# Side-chain recognition between a nanobody and a DUF11 protein

The target is a DUF11 domain-containing protein from Roseobacteraceae.

Target sequence: MYKYSRIPVCLLAAAFFLPIQPAQAETTVSIDVVREVDSAEGDSELQPVETAVPGEPLIYRIRLENTDPVPATSVGLSLPLDDSLAIDPQSVSAETDIGVTFSVDGGESFEAFETLSVEDGGTTRQAQATDLTHMRIEIAEVGAESTIAVSYDAVVR

Starting nanobody, numbered sequentially rather than by an antibody scheme: EVQLLESGGGLVQPGGSLRLSCAASGRTVNIGYMGWFRQAPGKGREFVATIRLSGGSTYYGDSVKGRFTISRDNSKNTAYLQMNSLRAEDTAVYYCAADLLLRGSTRSEEDYDYWGQGTQVTVSS

Computed backbone of the complex, before any changes:
């Protein structure tokens, strides 16, 4: 679970003018993993995953919950990517507009997947999904007392 | 706030076809499930079809499988239900619904947070 806190933007003014309320909203992040099943008898087409085998497609669900009565703004997630997974960088989806960038250098720098390159045998090549070490997701706002979802697809290597 | 607007309902003869549309407005929608439920007079709501917006996987109710096809165009925030070989028992109000939190019990109406107002489909000679 990843937790984001915003630095309070307010500094208390002189005692008489105004109480300054910090515009701090706390966002809780949870992540779980499911598989998509064709369940003719069951209600759920997404089932929890405890173990997986190489080549199995998985869906990662990220939930960002803001329980505060004010919106959380400029919410960012930085997620390390497990070496045992090949994420599909084009599968990152959300119910709102998001910015998605990736790292190949352990989180030192982030770029759009299409512009990432790696050094390979003395030459530079375009990054592949297996080169990714981290993903960053930027969200302009999570509304007051709201939950939004982000998902991405991966396969076990 | 996401709003769903259905269109394309109407009167059609048995064996005919209709295409329903469900346009989502308010924000970009490319995660979760979008689909249809239907309710005939005096009956409860019945699952018809749903599609995963990011992955394209489709699920159908047994009574419509092979006759109905669900699709989506994410650039228009719109899902479509192509209904072929229509029968009298397909007569119902069709409601678009969306599960934007990806809860994934696609046949369960409790997992869908957003609902349209419904469009009437009548199959009659």
């Amino acid at each position: 679970m990843y937790k984001y806190s915003r630095i309070p933007v307010c500094l208390l003014a002189a005692a008489f003018f105004l109480p300054i309320q910090p515009a701090q909203a706390e966002t809780t992040v949870s992540i779980d993993v499911v598989r998509e099943v064709d369940s003719a008898e069951g209600d759920s087409e997404l089932q929890p995953v405890e173990t997986a085998v190489p080549g199995e497609p998985l869906i990662y669900r990220i939930r960002l919950e803001n329980t505060d009565p004010v919106p959380a703004t400029s919410v960012g997630l930085s997620l390390p990517l497990d070496d045992s997974l090949a994420i599909d960088p084009q599968s990152v989806s959300a119910e709102t507009d998001i910015g998605v960038t990736f790292s190949v250098d352990g989180g030192e720098s982030f770029e759009a997947f299409e512009t990432l390159s790696v050094e390979d045998g003395g030459t530079t090549r375009q990054a592949q999904a297996t080169d990714l070490t981290h993903m960053r997701i930027e969200i302009a706002e999570v509304g007051a007392e709201s939950t939004i979802a982000v998902s991405y697809d991966a396969v076990v290597r | 706030e996401v709003q769903l607007l259905e269109s394309g309902g109407g009167l059609v003869q048995p064996g005919g076809s209709l295409r329903l549309s469900c346009a989502a407005s308010g924000r970009t929608v490319n995660i979760g499930y979008m689909g249809w439920f239907r309710q005939a007079p005096g009956k409860g709501r019945e699952f018809v079809a749903t599609i995963r917006l990011s992955g394209g996987s489709t699920y159908y109710g047994d009574s419509v499988k092979g006759r109905f096809t669900i699709s989506r165009d994410n650039s228009k925030n719109t899902a479509y239900l192509q209904m072929n070989s229509l029968r009298a028992e397909d007569t119902a109000v069709y409601y678009c619904a969306a599960d934007l939190l990806l809860r994934g019990s696609t046949r369960s109406e409790e997992d869908y947070d957003y609902w349209g107002q419904g469009t009437q489909v009548t199959v009659s000679s």

Every structure and binding outcome described here comes from computation, not experiment.

## Trial 1: R27N, G104Y, S105Y, R107K

With R27N in CDR1 and G104Y, S105Y and R107K in CDR3, the nanobody is predicted to bind far worse. In the starting design, R27 and R107 form salt bridges with target E95 and E45, respectively, while G104 and S105 lie along target S44–L46. The variant has no reliable pose, and no single replacement can be blamed. The starting design remains the parent sequence, which changes only when a trial improves on it.

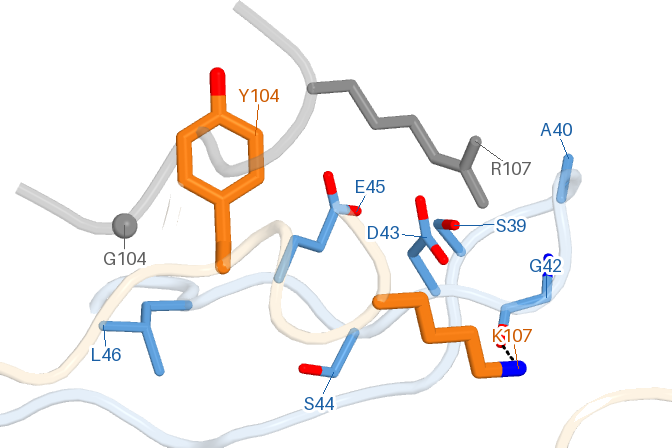
G104Y and R107K near target S44, E45 and L46, with old side chains gray, new ones orange and target residues blue. Each close-up shows one of several predicted models, with close polar atoms joined by dashes; the description keeps to bonds found in a majority of the models.

## Trial 2: R52G

The CDR2 replacement R52G is predicted to bind far worse. R52 bridges the carboxylates of target E36 and D153 and rests against target I59. Glycine offers neither charge nor reach, which probably explains why no convincing complex emerges.

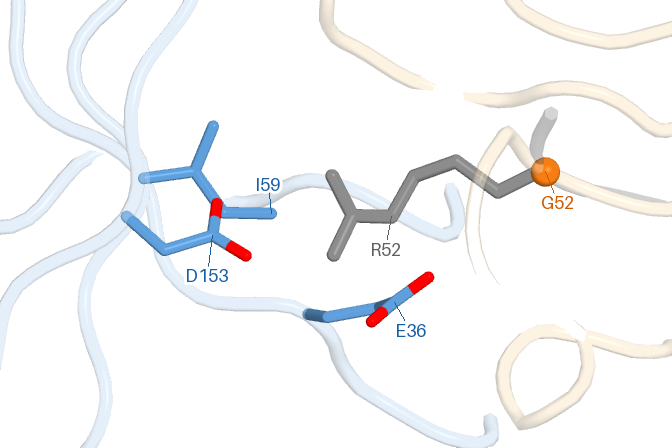
R52G, overlaid on the parent pose, beside target E36, I59 and D153.

## Trial 3: Y33D, R52D, Y59P, S105L

Combining Y33D, R52D, Y59P and S105L across the three CDRs makes predicted binding far worse. The parent's Y33, R52 and Y59 converge on target E36, while S105 touches target S44. The new aspartates plausibly repel that acidic site, but the variant cannot be placed reliably and the individual effects are unresolved.

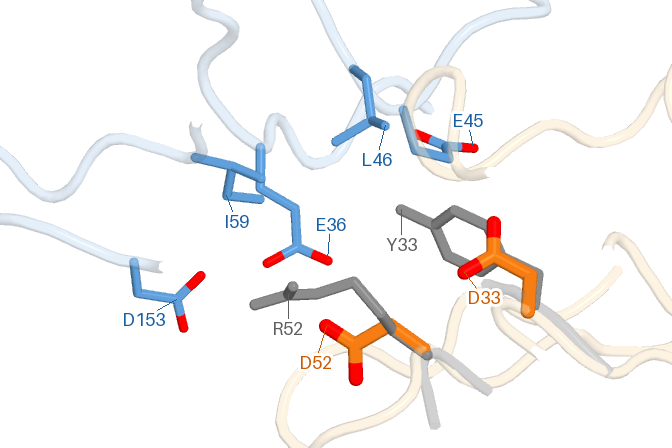
R52D and Y33D, overlaid on the parent pose, near target E36, L46 and D153.

## Trial 4: L100V

L100V in CDR3 leaves predicted binding about the same and is not kept. Leucine only grazes target E95 and A149. Valine sits more closely against E95, but binder N30 loses its hydrogen bond to the backbone of target A94, so the changes may offset each other.

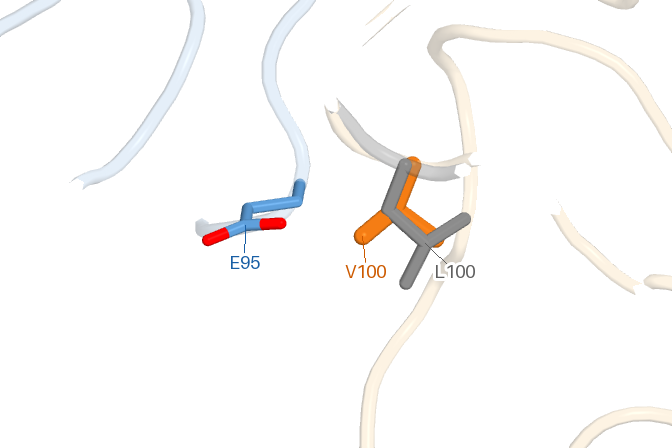
L100V beside target E95.

## Trial 5: R52L

With R52L, the nanobody is predicted to bind far worse. Leucine could in principle meet target I59, but it cannot replace the salt bridges to target E36 and D153, and no dependable pose results. Together with R52G, this suggests that the position needs a long, positively charged side chain.

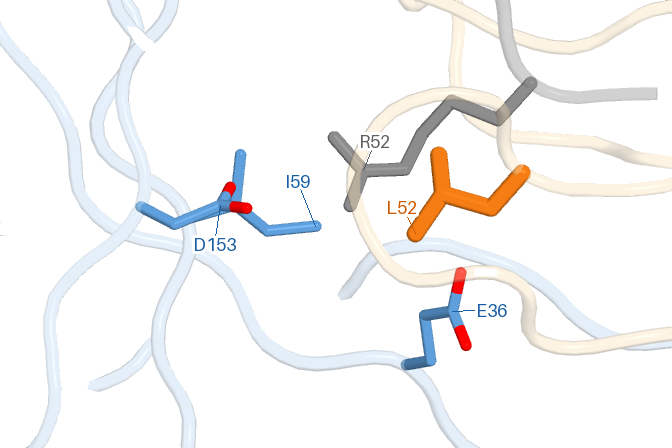
R52L among target E36, I59 and D153.

## Trial 6: L100F, L101G, L102V, S105P

A CDR3 carrying L100F, L101G, L102V and S105P is predicted to bind far worse. In the parent sequence, the backbones of L101 and L102 hydrogen-bond to target R63 and R61, and L102 nestles against target L46. A shorter side chain at 102 or altered loop flexibility could disturb this arrangement, though the pose is too uncertain to tell.

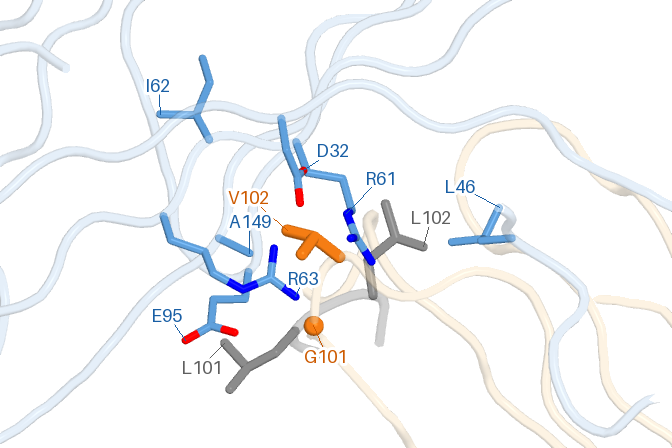
L102V and L101G, overlaid on the parent pose, near target L46, R61 and R63.

## Trial 7: T106N

Predicted binding is worse after T106N in CDR3. Threonine both hydrogen-bonds to target E45 and lies against it, whereas asparagine only brushes it. Polarity alone appears insufficient here without close surface contact.

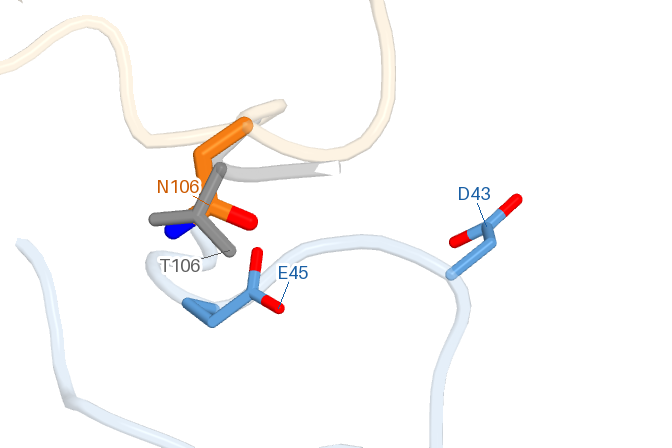
T106N near target D43 and E45.

## Trial 8: L102F

The CDR3 replacement L102F is predicted to bind better and enters the parent sequence. Phenylalanine keeps leucine's contacts with target L46 and R61, reaches target I59 and S151, and adds a backbone hydrogen bond to target R63. The ring seems to fill this partly nonpolar patch more completely, outweighing binder Y33's lost contacts with target E36 and L46.

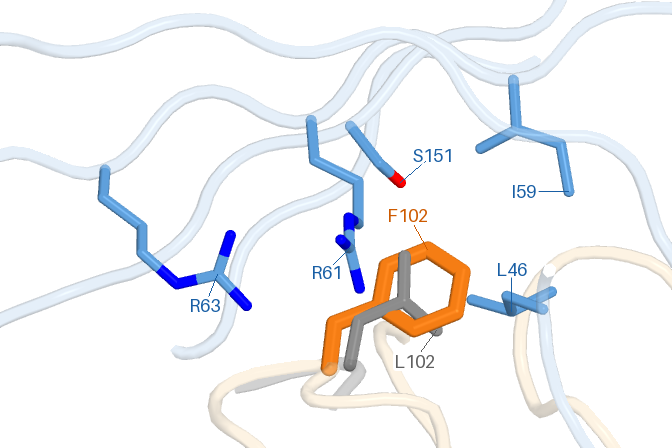
L102F among target L46, I59, R61, R63 and S151.

## Trial 9: I31D

I31D in CDR1 is predicted to bind far worse. Isoleucine covers two target segments, S93–E95 and A149–S151. Aspartate would probably bury a charge beside target E95, and the variant finds no credible pose.

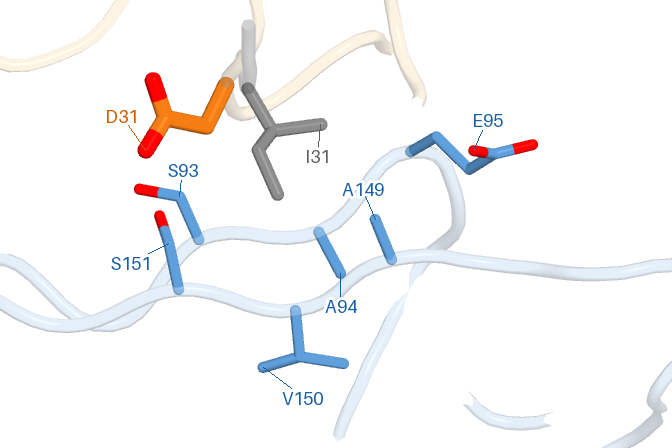
I31D, overlaid on the parent pose, against target S93–E95 and A149–S151.

## Trial 10: T106W

With T106W, the nanobody is predicted to bind better, and the replacement is carried forward. In the current parent sequence, threonine only skims target S44 and E45; tryptophan spreads across both and over target E36, V37 and D38. Its broad ring likely suits this extended surface. Binder Y33 also regains its hydrogen bond to E36, and binder Y59 and R107 engage D38, although binder R52 loses its packing against E36.

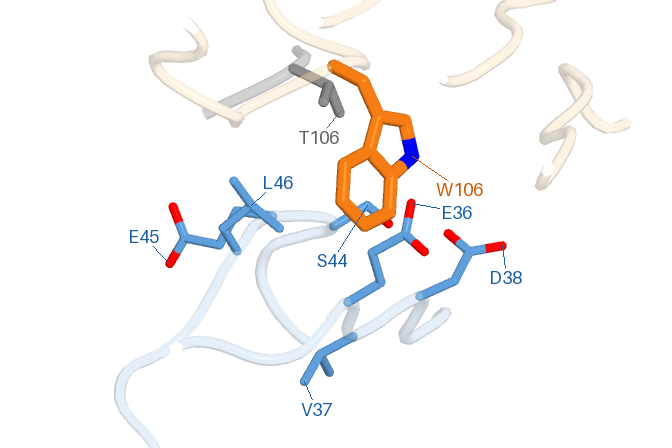
T106W beside target E36–D38 and S44–L46.

## Trial 11: G55A, L101F, W106Y, R107H

Together, G55A in CDR2 and L101F, W106Y and R107H in CDR3 give far worse predicted binding. The parent's G55 is marginal and L101 bonds through its backbone, but W106 packs broadly and R107 pairs with target D38. A smaller ring and a mostly neutral histidine may erode those contacts, though no trustworthy pose is available to check.

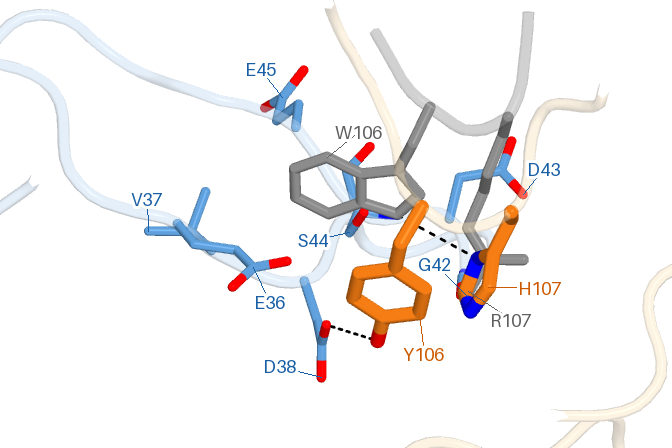
W106Y and R107H near target E36–D38, S44 and E45.

## Trial 12: S54N, G55A, F102T, R107L

The variant with S54N, G55A, F102T and R107L is predicted to bind far worse. Binder S54 and G55 make only glancing contact beforehand. Losing the ring against target L46 and I59, or the salt bridge to target D38, therefore seems the likelier cause, but the new pose is unreliable.

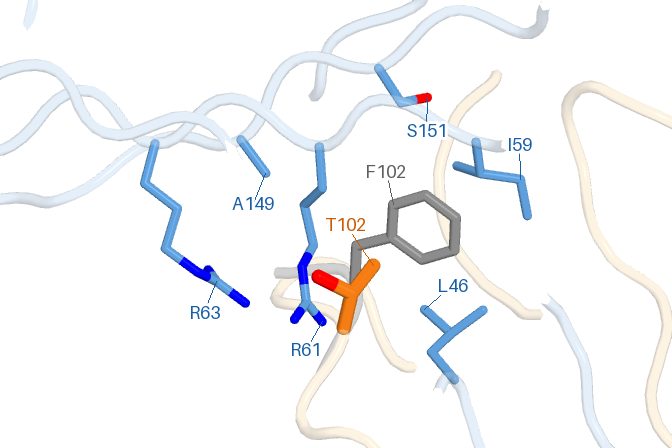
F102T, overlaid on the parent pose, near target L46, I59, R61 and S151.

## Trial 13: R107A

R107A alone is predicted to bind far worse. Arginine pairs with target D38 and hydrogen-bonds to target S44, while alanine makes no lasting contact. Binder Y33, Y59 and G104 also lose contacts with target E36, D38 and L46, respectively, despite some new packing elsewhere. In this parent sequence, R107 appears to help seat its neighbors.

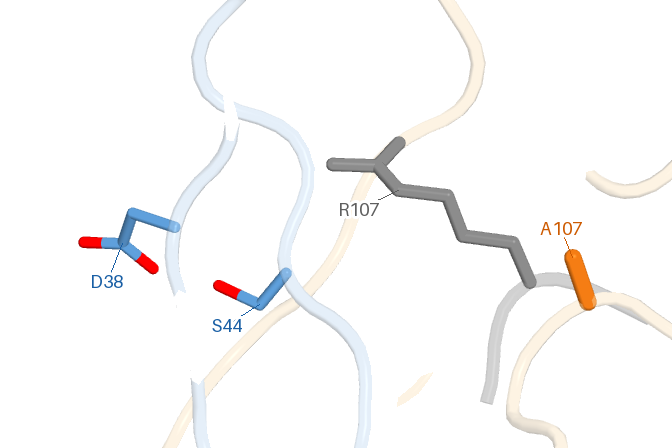
R107A beside target D38 and S44.

## Trial 14: L101G, R103Y, S105H, R107A

Combining L101G, R103Y, S105H and R107A yields a nanobody that is predicted to bind better and becomes the parent sequence. G101 and Y103 preserve the backbone hydrogen bonds to target R63 and R61, and Y103 now leans on R63. H105 keeps serine's hydrogen bond to target E45 and adds packing. A107 scarcely reaches target S44, but binder W106 gains a backbone hydrogen bond there. Binder D113 comes near target E95, a potentially repulsive pairing.

The other replacements apparently compensate for R107A, perhaps through added ring contacts and the removal of a positive charge near the target's arginines. None can be credited individually.

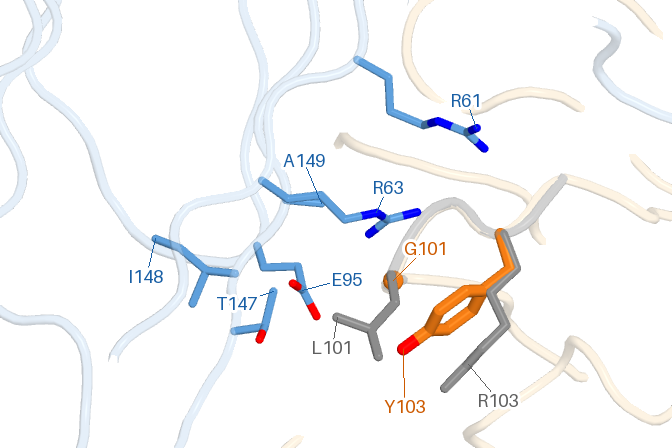
L101G and R103Y near target R61, R63 and T147–A149.

## Trial 15: S54L

Predicted binding becomes far worse with S54L in CDR2. Serine only lightly touches target S91 and S93, so lost contacts do not explain the result. Leucine may fit poorly against this polar edge, but it yields no reliable pose to examine.

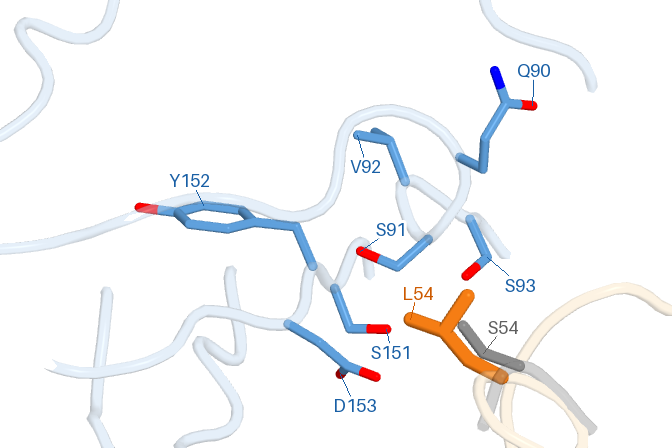
S54L, overlaid on the parent pose, near target S91, S93 and S151.

## Trial 16: G104S

The G104S variant is predicted to bind worse. Serine retains glycine's backbone hydrogen bond with target L46, yet binder G101 and F102 lose theirs to target R63, and Y103 loses its bond to target R61. Glycine probably permits a CDR3 shape that aligns these neighbors.

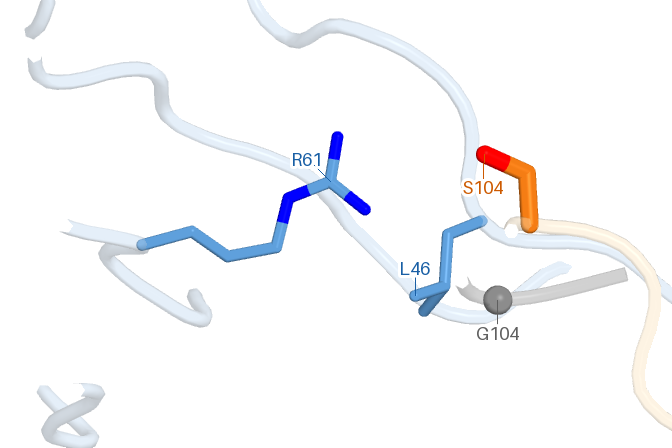
G104S beside target L46 and R61.

## Trial 17: S54N, Y103S, H105Y, W106E

With S54N, Y103S, H105Y and W106E, the nanobody is predicted to bind far worse. The pose shifts: N54 gains hydrogen bonds to target S91 and S93, while binder N30 loses its hold on target S93 and A94. S103 hardly meets target R61 and R63, Y105 leaves target E45 for P48, and E106 lacks tryptophan's broad contact. The CDR3 losses, with an added negative charge near an acidic patch, plausibly outweigh the new bonds.

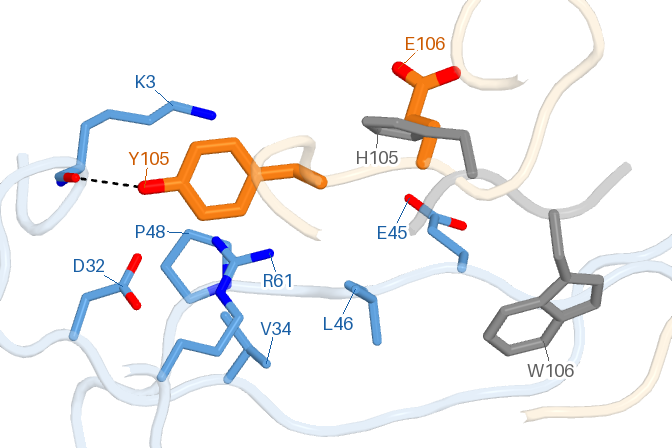
W106E and H105Y, with the parent overlaid on the new pose, near target E45, L46 and P48.

## What the predictions favor

The best design comes from trial 14 and is predicted to bind far better than the starting nanobody. It carries L101G, L102F, R103Y, S105H, T106W and R107A.

Final sequence: EVQLLESGGGLVQPGGSLRLSCAASGRTVNIGYMGWFRQAPGKGREFVATIRLSGGSTYYGDSVKGRFTISRDNSKNTAYLQMNSLRAEDTAVYYCAADLGFYGHWASEEDYDYWGQGTQVTVSS

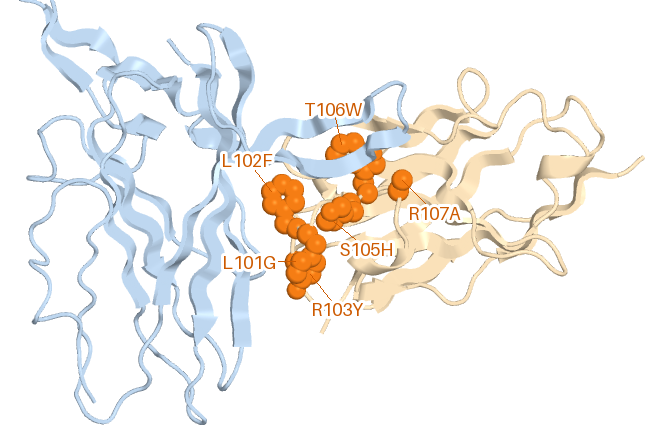
The final complex, with the target pale blue, the binder pale orange and side chains that differ from the start as orange spheres.

The predictions favor a nonpolar I31 against target S93–E95 and A149–S151, and a positively charged R52 between target E36 and D153. Binder Y33 and S57 add hydrogen bonds to E36.

In CDR3, they favor large aromatic side chains at 102, against target L46, I59 and R61, and at 106, across target E36–D38 and S44–E45. Single replacements support both F102 and W106, whereas Y103 and H105 are supported only within a group. Glycine is preferred to serine at 104, apparently to preserve the loop's backbone hydrogen bonds.

The predictions disfavor an acidic residue at binder position 31, loss of arginine at 52, leucine at 54 and asparagine at 106. Removing R107 is tolerated only alongside other CDR3 changes, so a replacement must be judged in the sequence that surrounds it.